# Reviewing a minibinder interface on a PadR family regulator

A tryptophan at the very end of the target chain marked one edge of this site, which also included a proline-rich turn and a largely hydrophobic helical face. The target was a PadR family transcriptional regulator from Thermoplasmata, and the binder was a helical protein of 89 residues.

Target sequence: MRDRCNCRCGPFSINMIPPGILKPLILKILEQRNMHGYEIMHEISIRTKGLWRPTPGSIYPALSSLVEEGYVQREEQKQGDRQKFVYTLTESGMNAISDLGKFKEEWKSALDSLVNIW

Starting binder: SSLLESMAEEMGSYKEDEFREFFGDEAEEIIEELKRMDSLEDMMRYFARAYKEKLRRRGRRMGEEDFMELLGLAIHFVFYLYLLKKARQ

The two are predicted to dock like this:
């Protein structure tokens, strides 16, 4: 009975979205503006039309990795009695986005090929 | 290190065991063919054909569950091989 729904959320499991896509997606979102981690999660959900709703358990390790790798910087921001981090693209992050154009087109073509097989 | 290397590191060899279990003795040959290809579309097309052919030899036609497994292997392991190749360039 309950084994019918092993999905955690939405129409697709997070496991159907490759982990490697999260980092370039975060960079692309931050190209728009600086954001808190919560805002980034929200933007991913909106831009994927709800197909991917990242959790704090996936987003914050990816952000930490991007900070450690120099693509994103993190600044502490105080709002009243709370602390939040604001994430911003570095110059390296901006340059890395310029490499995504050909990857995007190849990915779209590859996915179309797989969908058309069935 | 490039963004492509960062993406590959995040992926890891996720689903490699499932790939090797499905293809058995043929797994290494298929991996080597995939590594020789330059575009992700070519890799995905080759992989999909190999997957369908393996099912056919087992007397099966591709159903919905088989396609979902093919898709999972493609977007995780085949894509990982692509990222490794591009990161070396």
């Amino acid at each position: 009975m309950r084994d019918r729904c092993n999905c955690r959320c939405g129409p697709f499991s997070i496991n159907m979205i490759p982990p490697g896509i999260l980092k370039p997606l975060i960079l692309k979102i931050l190209e728009q503006r600086n954001m808190h981690g919560y805002e980034i999660m929200h933007e991913i959900s909106i831009r994927t039309k709800g197909l991917w709703r990242p959790t704090p358990g996936s987003i914050y390790p990816a952000l930490s990795s991007l900070v450690e790798e120099g693509y994103v910087q993190r600044e502490e921001q105080k709002q009243g009695d709370r602390q939040k981090f604001v994430y911003t693209l570095t110059e390296s992050g901006m340059n890395a986005i310029s490499d995504l154009g050909k990857f995007k087109e190849e990915w779209k073509s590859a996915l179309d090929s797989l969908v058309n097989i069935w | 290190s490039s963004l492509l290397e960062s993406m590959a590191e995040e992926m890891g060899s996720y689903k490699e065991d499932e790939f090797r279990e499905f293809f058995g003795d043929e797994a290494e040959e298929i991996i080597e063919e995939l590594k020789r290809m330059d575009s992700l579309e070519d890799m995905m097309r080759y992989f999909a054909r190999a997957y369908k052919e393996k099912l056919r030899r087992r007397g099966r036609r591709m159903g919905e569950e088989d396609f979902m497994e093919l898709l999972g292997l493609a977007i995780h392991f085949v894509f990982y091989l692509y990222l490794l190749k591009k990161a070396r360039q």

All structures and effects on binding described here came from computation, not experiment. Each mutant was built on the best design so far, the incumbent, and compared with it. All replacements were in the binder.

## The first helix and the target's helical face

With E10D, the modelled interface improved, and the mutant became the incumbent. In binder helix 1, aspartate kept glutamate's salt bridge to target Lys23 and its packing on target Pro19 and Lys23. The shorter side chain may have held the charge with less flexibility, but the contacts themselves did not explain the gain.

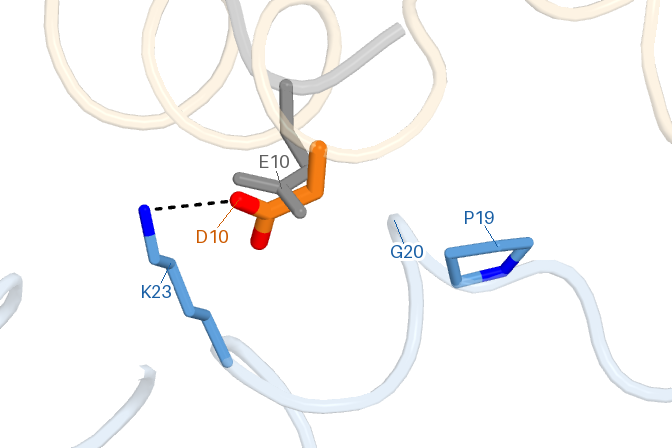
E10D beside target Pro19, Gly20 and Lys23, with the old side chain gray, the new one orange and target residues blue. Here and below, any dashes link polar atoms that lie close in one sampled model; the text counts only contacts that most of the models share.

G12E and L40A together improved the modelled interface, and both were carried forward. Binder loop position 12 had no steady contact before or after. In helix 4, Ala40 kept leucine's packing on target Trp107 but gave up target Ala110. Elsewhere, binder Leu4 reached target Leu100, and binder Leu70 took over from Phe67 and Ala74 against target Leu114. The binder may have settled differently, although neither replacement could be credited alone.

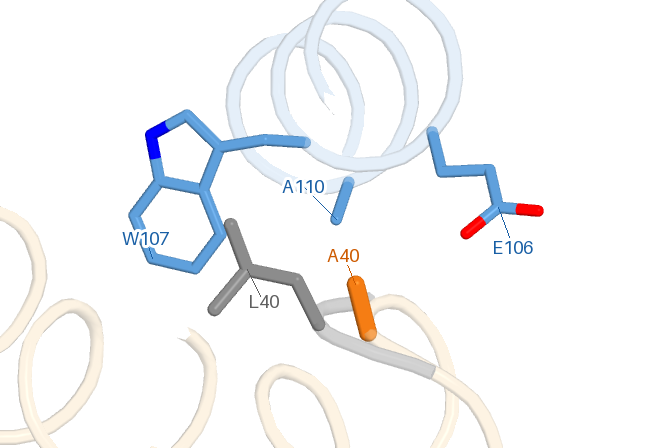
L40A with target Glu106, Trp107 and Ala110.

The mutant combining D10N, E18R, A74N and Y82E made the modelled interface deteriorate sharply. No reliable binding arrangement emerged, leaving only the old contacts as clues. Binder Asp10 had formed the salt bridge, while binder Tyr82 had lain against target Phe103 and Trp107 and hydrogen-bonded to target Glu106. Removing one charge and placing another near that glutamate could both have hurt.

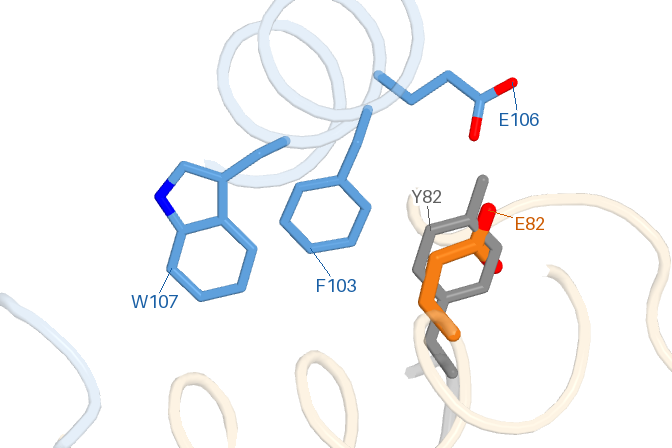
Y82E with target Phe103, Glu106 and Trp107.

## The fifth helix, the target strand and the terminal tryptophan

When K15Y was paired with G72P, the modelled interface deteriorated. Both positions acquired contacts: binder Tyr15 hydrogen-bonded to target Asn15, and Pro72, in binder helix 5, packed on target Met16. However, binder Leu4, Ile75 and Lys86 lost packing on target Leu100, Leu111 and Phe103, respectively. These mixed changes identified no clear cause.

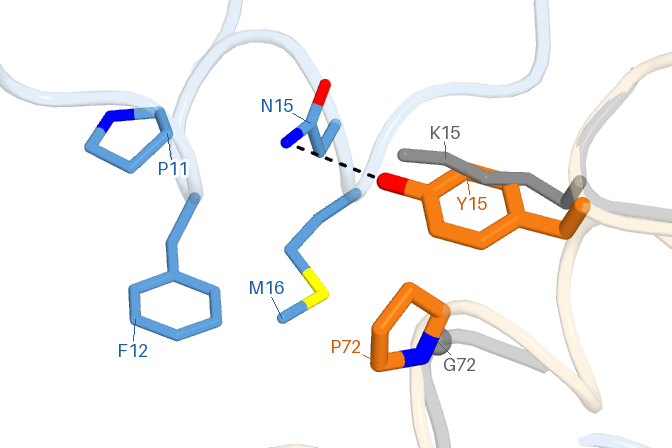
K15Y and G72P with target Pro11, Phe12, Asn15 and Met16.

E18A, A48S, E64K and E69R left the modelled interface essentially unchanged and were not kept. Binder positions 18 and 69 stayed without steady contacts, and position 48 still only grazed target Leu114 and Ile117. Binder Lys64 brushed target Trp118, where glutamate had packed. These positions appeared peripheral enough to tolerate the changes.

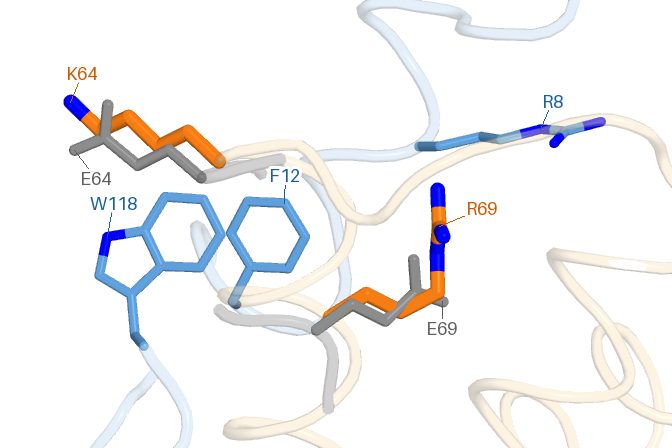
E64K and E69R with target Arg8, Phe12 and Trp118.

Under F67N and A74E, the modelled interface deteriorated. Binder Asn67 still met target Trp118, and binder Glu74 now lay against target Leu114, but binder Glu64 and Leu70 lost their packing on those respective residues. Polar side chains probably suited this greasy patch poorly, since burying them strips away water without supplying a partner.

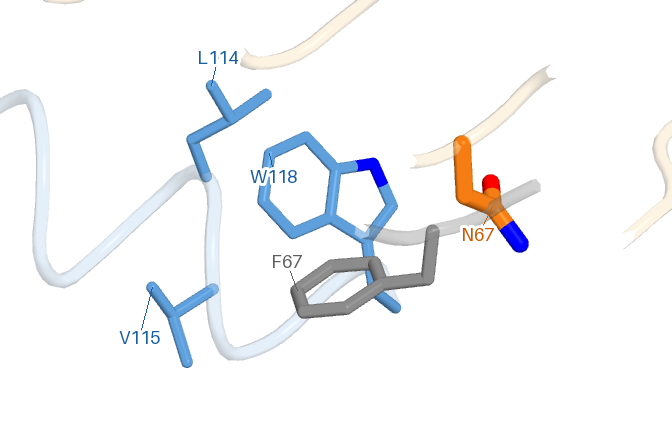
F67N with target Leu114, Val115 and Trp118.

## The aromatic patches and the target methionine

The mutant carrying L4Y, K15Y, M62F and E69Q improved the modelled interface and became the incumbent. Binder Tyr4 preserved leucine's packing on target Leu100 and Phe103 while adding a hydrogen bond to target Asp99. In a binder loop, Phe62 rested on target Trp118, which methionine had only skimmed. Binder Tyr15 scarcely reached target Asn15, and Gln69 had no steady partner. The rings at positions 4 and 62 were plausible contributors, though neither was tested alone.

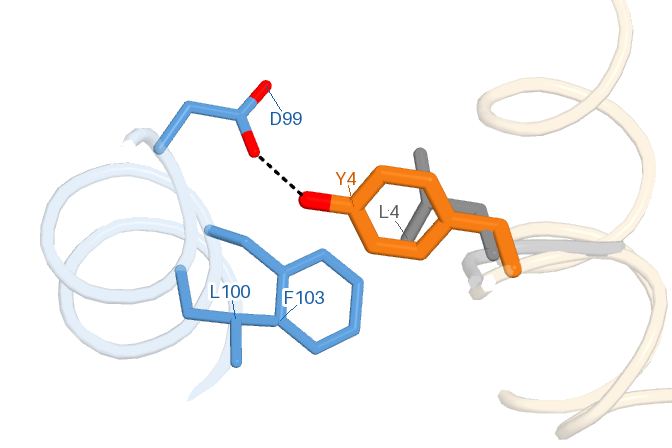
L4Y with target Asp99, Leu100 and Phe103.

Y4M, E64L, G72L and F79M caused the modelled interface to deteriorate. Binder Phe79 had bridged target Pro18 and Ile21 on one side and Phe103 and Trp107 on the other, whereas methionine reached only the aromatic pair. Binder Met4 lost target Asp99 and Leu100. Binder Leu64 stayed on target Trp118 and Leu72 gained target Asn15 and Met16, apparently without making up for the missing rings.

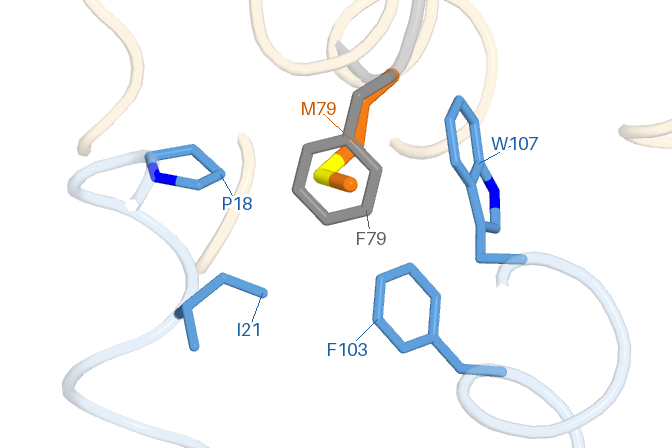
F79M with target Pro18, Ile21, Phe103 and Trp107.

With L71M and G72P, the modelled interface also deteriorated. Binder Met71 kept target Met16 but exchanged target Ile14 for Leu114, while binder Pro72 packed on Met16. Farther away, the hydrogen bond from binder Tyr4 to target Asp99 disappeared. Branched leucine may have fitted the target strand better, but this mutant alone could not separate the replacements.

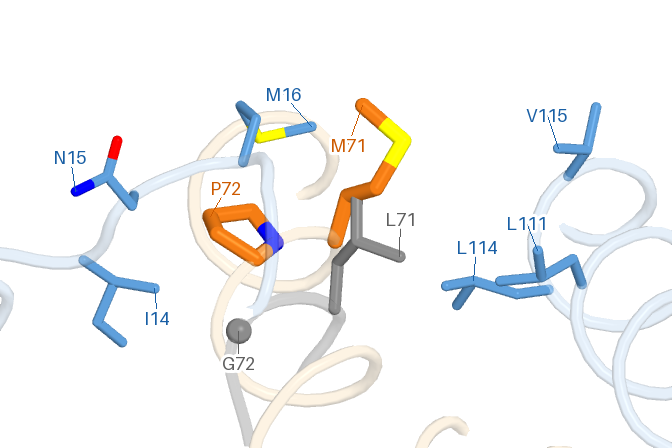
L71M and G72P with target residues including Ile14, Met16 and Leu114.

## Around the target's proline turn

M11F by itself made the modelled interface deteriorate. Met11, in the loop after binder helix 1, had packed on target Pro18 and Pro19, whereas phenylalanine found no lasting contact. Binder Asp10 also lost its packing on target Lys23. A flexible chain probably followed the prolines more readily than a rigid ring.

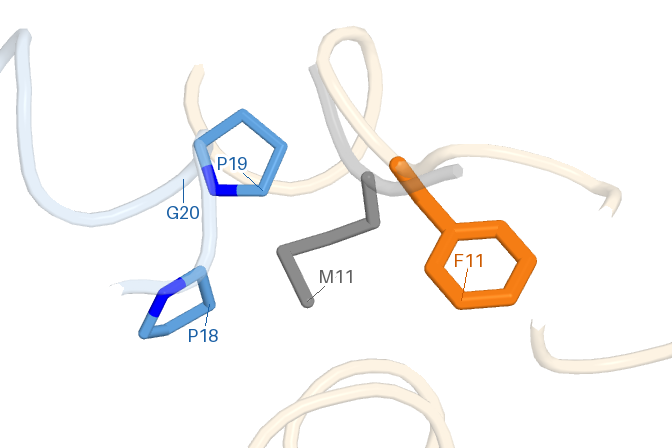
M11F with target Pro18, Pro19 and Gly20.

Y4L, A40S, G63A and F79Y brought a large deterioration in the modelled interface. Binder Tyr79 retained only target Trp107, suggesting that its hydroxyl fitted poorly in phenylalanine's nonpolar pocket. Binder Leu4 lost target Asp99 and Leu100, and Ala63 had no steady contact. A new hydrogen bond from binder Ser40 to the backbone of target Glu106 did not rescue the combination.

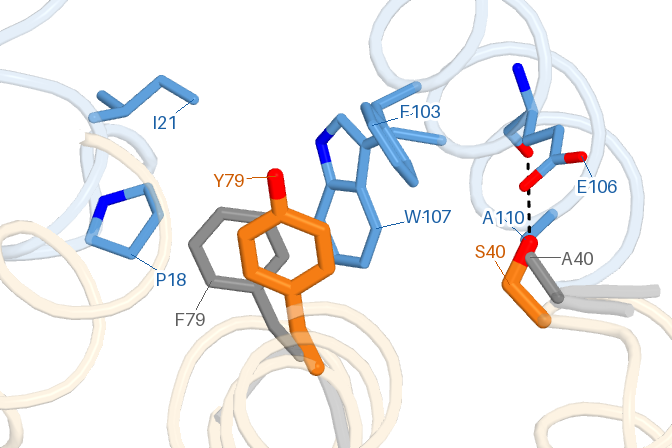
F79Y and A40S with target Pro18, Ile21, Phe103, Glu106, Trp107 and Ala110.

After Y14E, the modelled interface held about level, and the incumbent stayed. Tyr14, in binder helix 2, had no steady partner by then, and glutamate only brushed target Arg2, so there was probably little to gain or lose there.

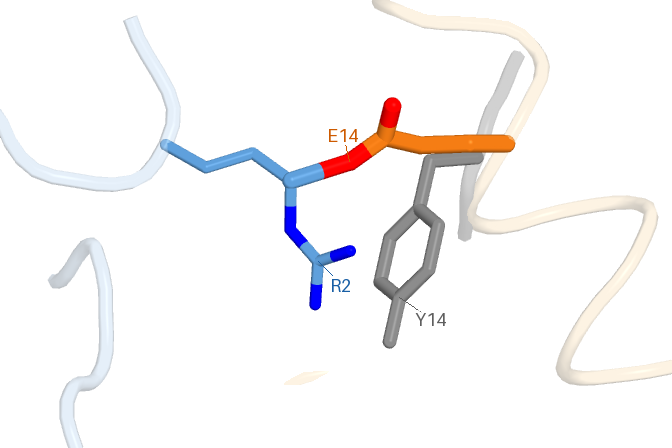
Y14E with target Arg2.

The single replacement I75A led the modelled interface to deteriorate. Ile75, in binder helix 5, had packed on target Met16 and Pro18, which alanine hardly reached. The position appeared to need enough hydrophobic bulk to fill the space against this target loop.

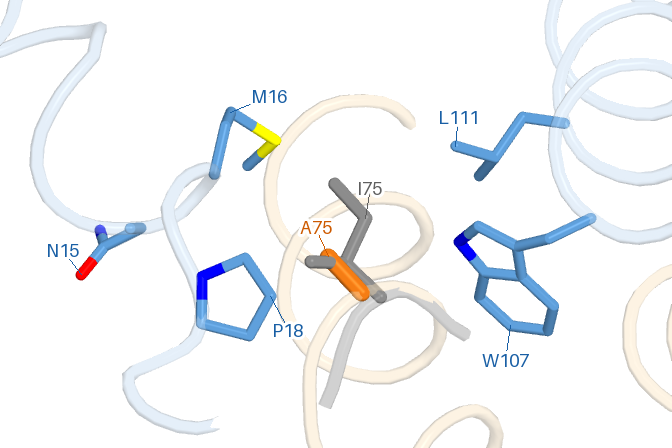
I75A with target residues including Met16, Pro18 and Trp107.

With E12A, E64Y, I75Y and F79I, the modelled interface deteriorated greatly. Binder Ala12 lost target Pro19, and Tyr64 lost target Trp118. Binder Tyr75 traded target Met16 for Ile21, while Ile79 no longer reached target Pro18 or Ile21. Binder His76 also lost its hydrogen bond to the backbone of target Asn15. Reshaping neighbouring helical turns may have disturbed the central fit, though no replacement was isolated.

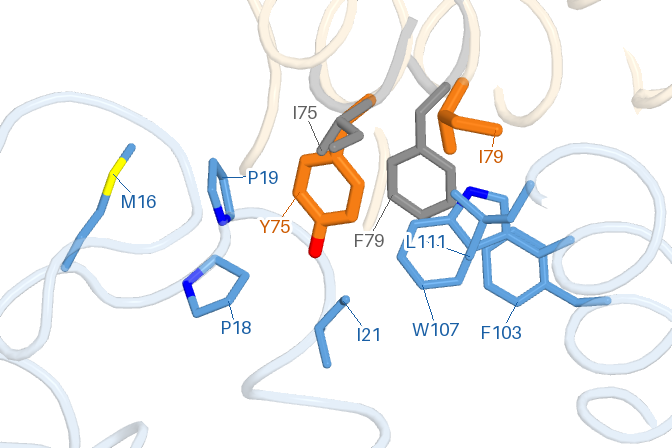
I75Y and F79I with target residues including Met16, Pro18, Ile21, Phe103 and Trp107.

## The fourth and fifth helices

G72P alone made no appreciable difference to the modelled interface and was not adopted. Glycine had grazed target Ile14, and proline packed on target Met16. Proline often strains a helix, but this incumbent tolerated it. That pointed to L71M, alone or in concert with proline, as the liability in their earlier pairing.

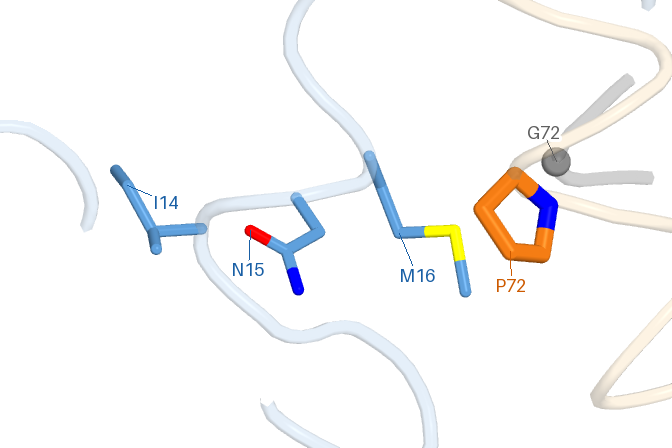
G72P with target Ile14, Asn15 and Met16.

A40V, M68S, L71Q and K86E made the modelled interface deteriorate severely. Binder Val40 shifted from target Trp107 to Glu106 and Ala110. Along binder helix 5, Ser68 lost target Cys9, Gln71 lost target Ile14, and Glu86 lost target Phe103. Thinner nonpolar packing along that helix was a likely cause, although individual shares remained unknown.

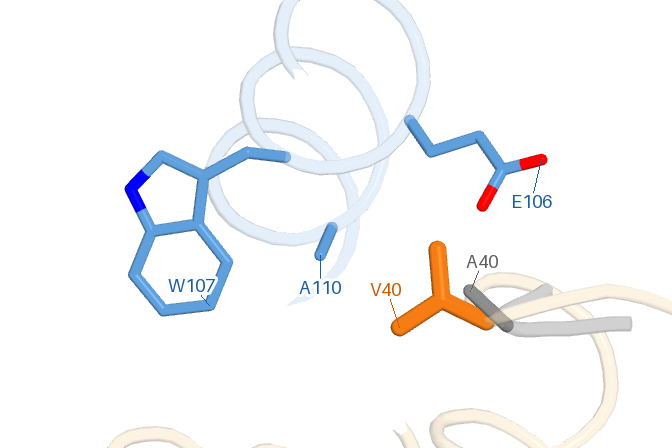
A40V with target Glu106, Trp107 and Ala110.

## The whole interface

The best design carried L4Y, E10D, G12E, K15Y, L40A, M62F and E69Q. Its modelled interface was confidently predicted and greatly improved over the start.

Final binder: SSLYESMAEDMESYYEDEFREFFGDEAEEIIEELKRMDSAEDMMRYFARAYKEKLRRRGRRFGEEDFMQLLGLAIHFVFYLYLLKKARQ

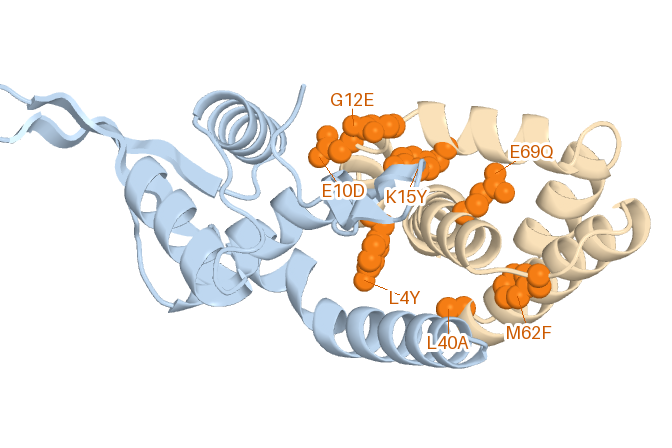
The final complex, with the target pale blue, the binder pale orange and side chains that differ from the start as orange spheres.

The predictions favored a hydrophobic centre on binder helix 5: Phe79 spanning target Pro18, Ile21, Phe103 and Trp107, Ile75 against target Met16 and Pro18, and Leu71 against target Ile14 and Met16. Around it, they favored flexible binder Met11 on the target prolines, a small residue at position 40, and Phe62 and Phe67 on target Trp118. Binder Leu3, Met7 and Met44 also supplied packing but were never varied. The favored polar groups had specific partners: binder Asp10 with target Lys23, Tyr4 with target Asp99, His76 with the target Asn15 backbone, and Tyr82 with target Glu106.

Single replacements argued most directly for aspartate at binder position 10, and against phenylalanine at 11 or alanine at 75. With less certainty, because the replacements came in groups, the predictions also favored keeping Phe79 over methionine, isoleucine or tyrosine, and avoiding polar residues at 67, 68, 71 and 74 and acidic ones at 82 and 86.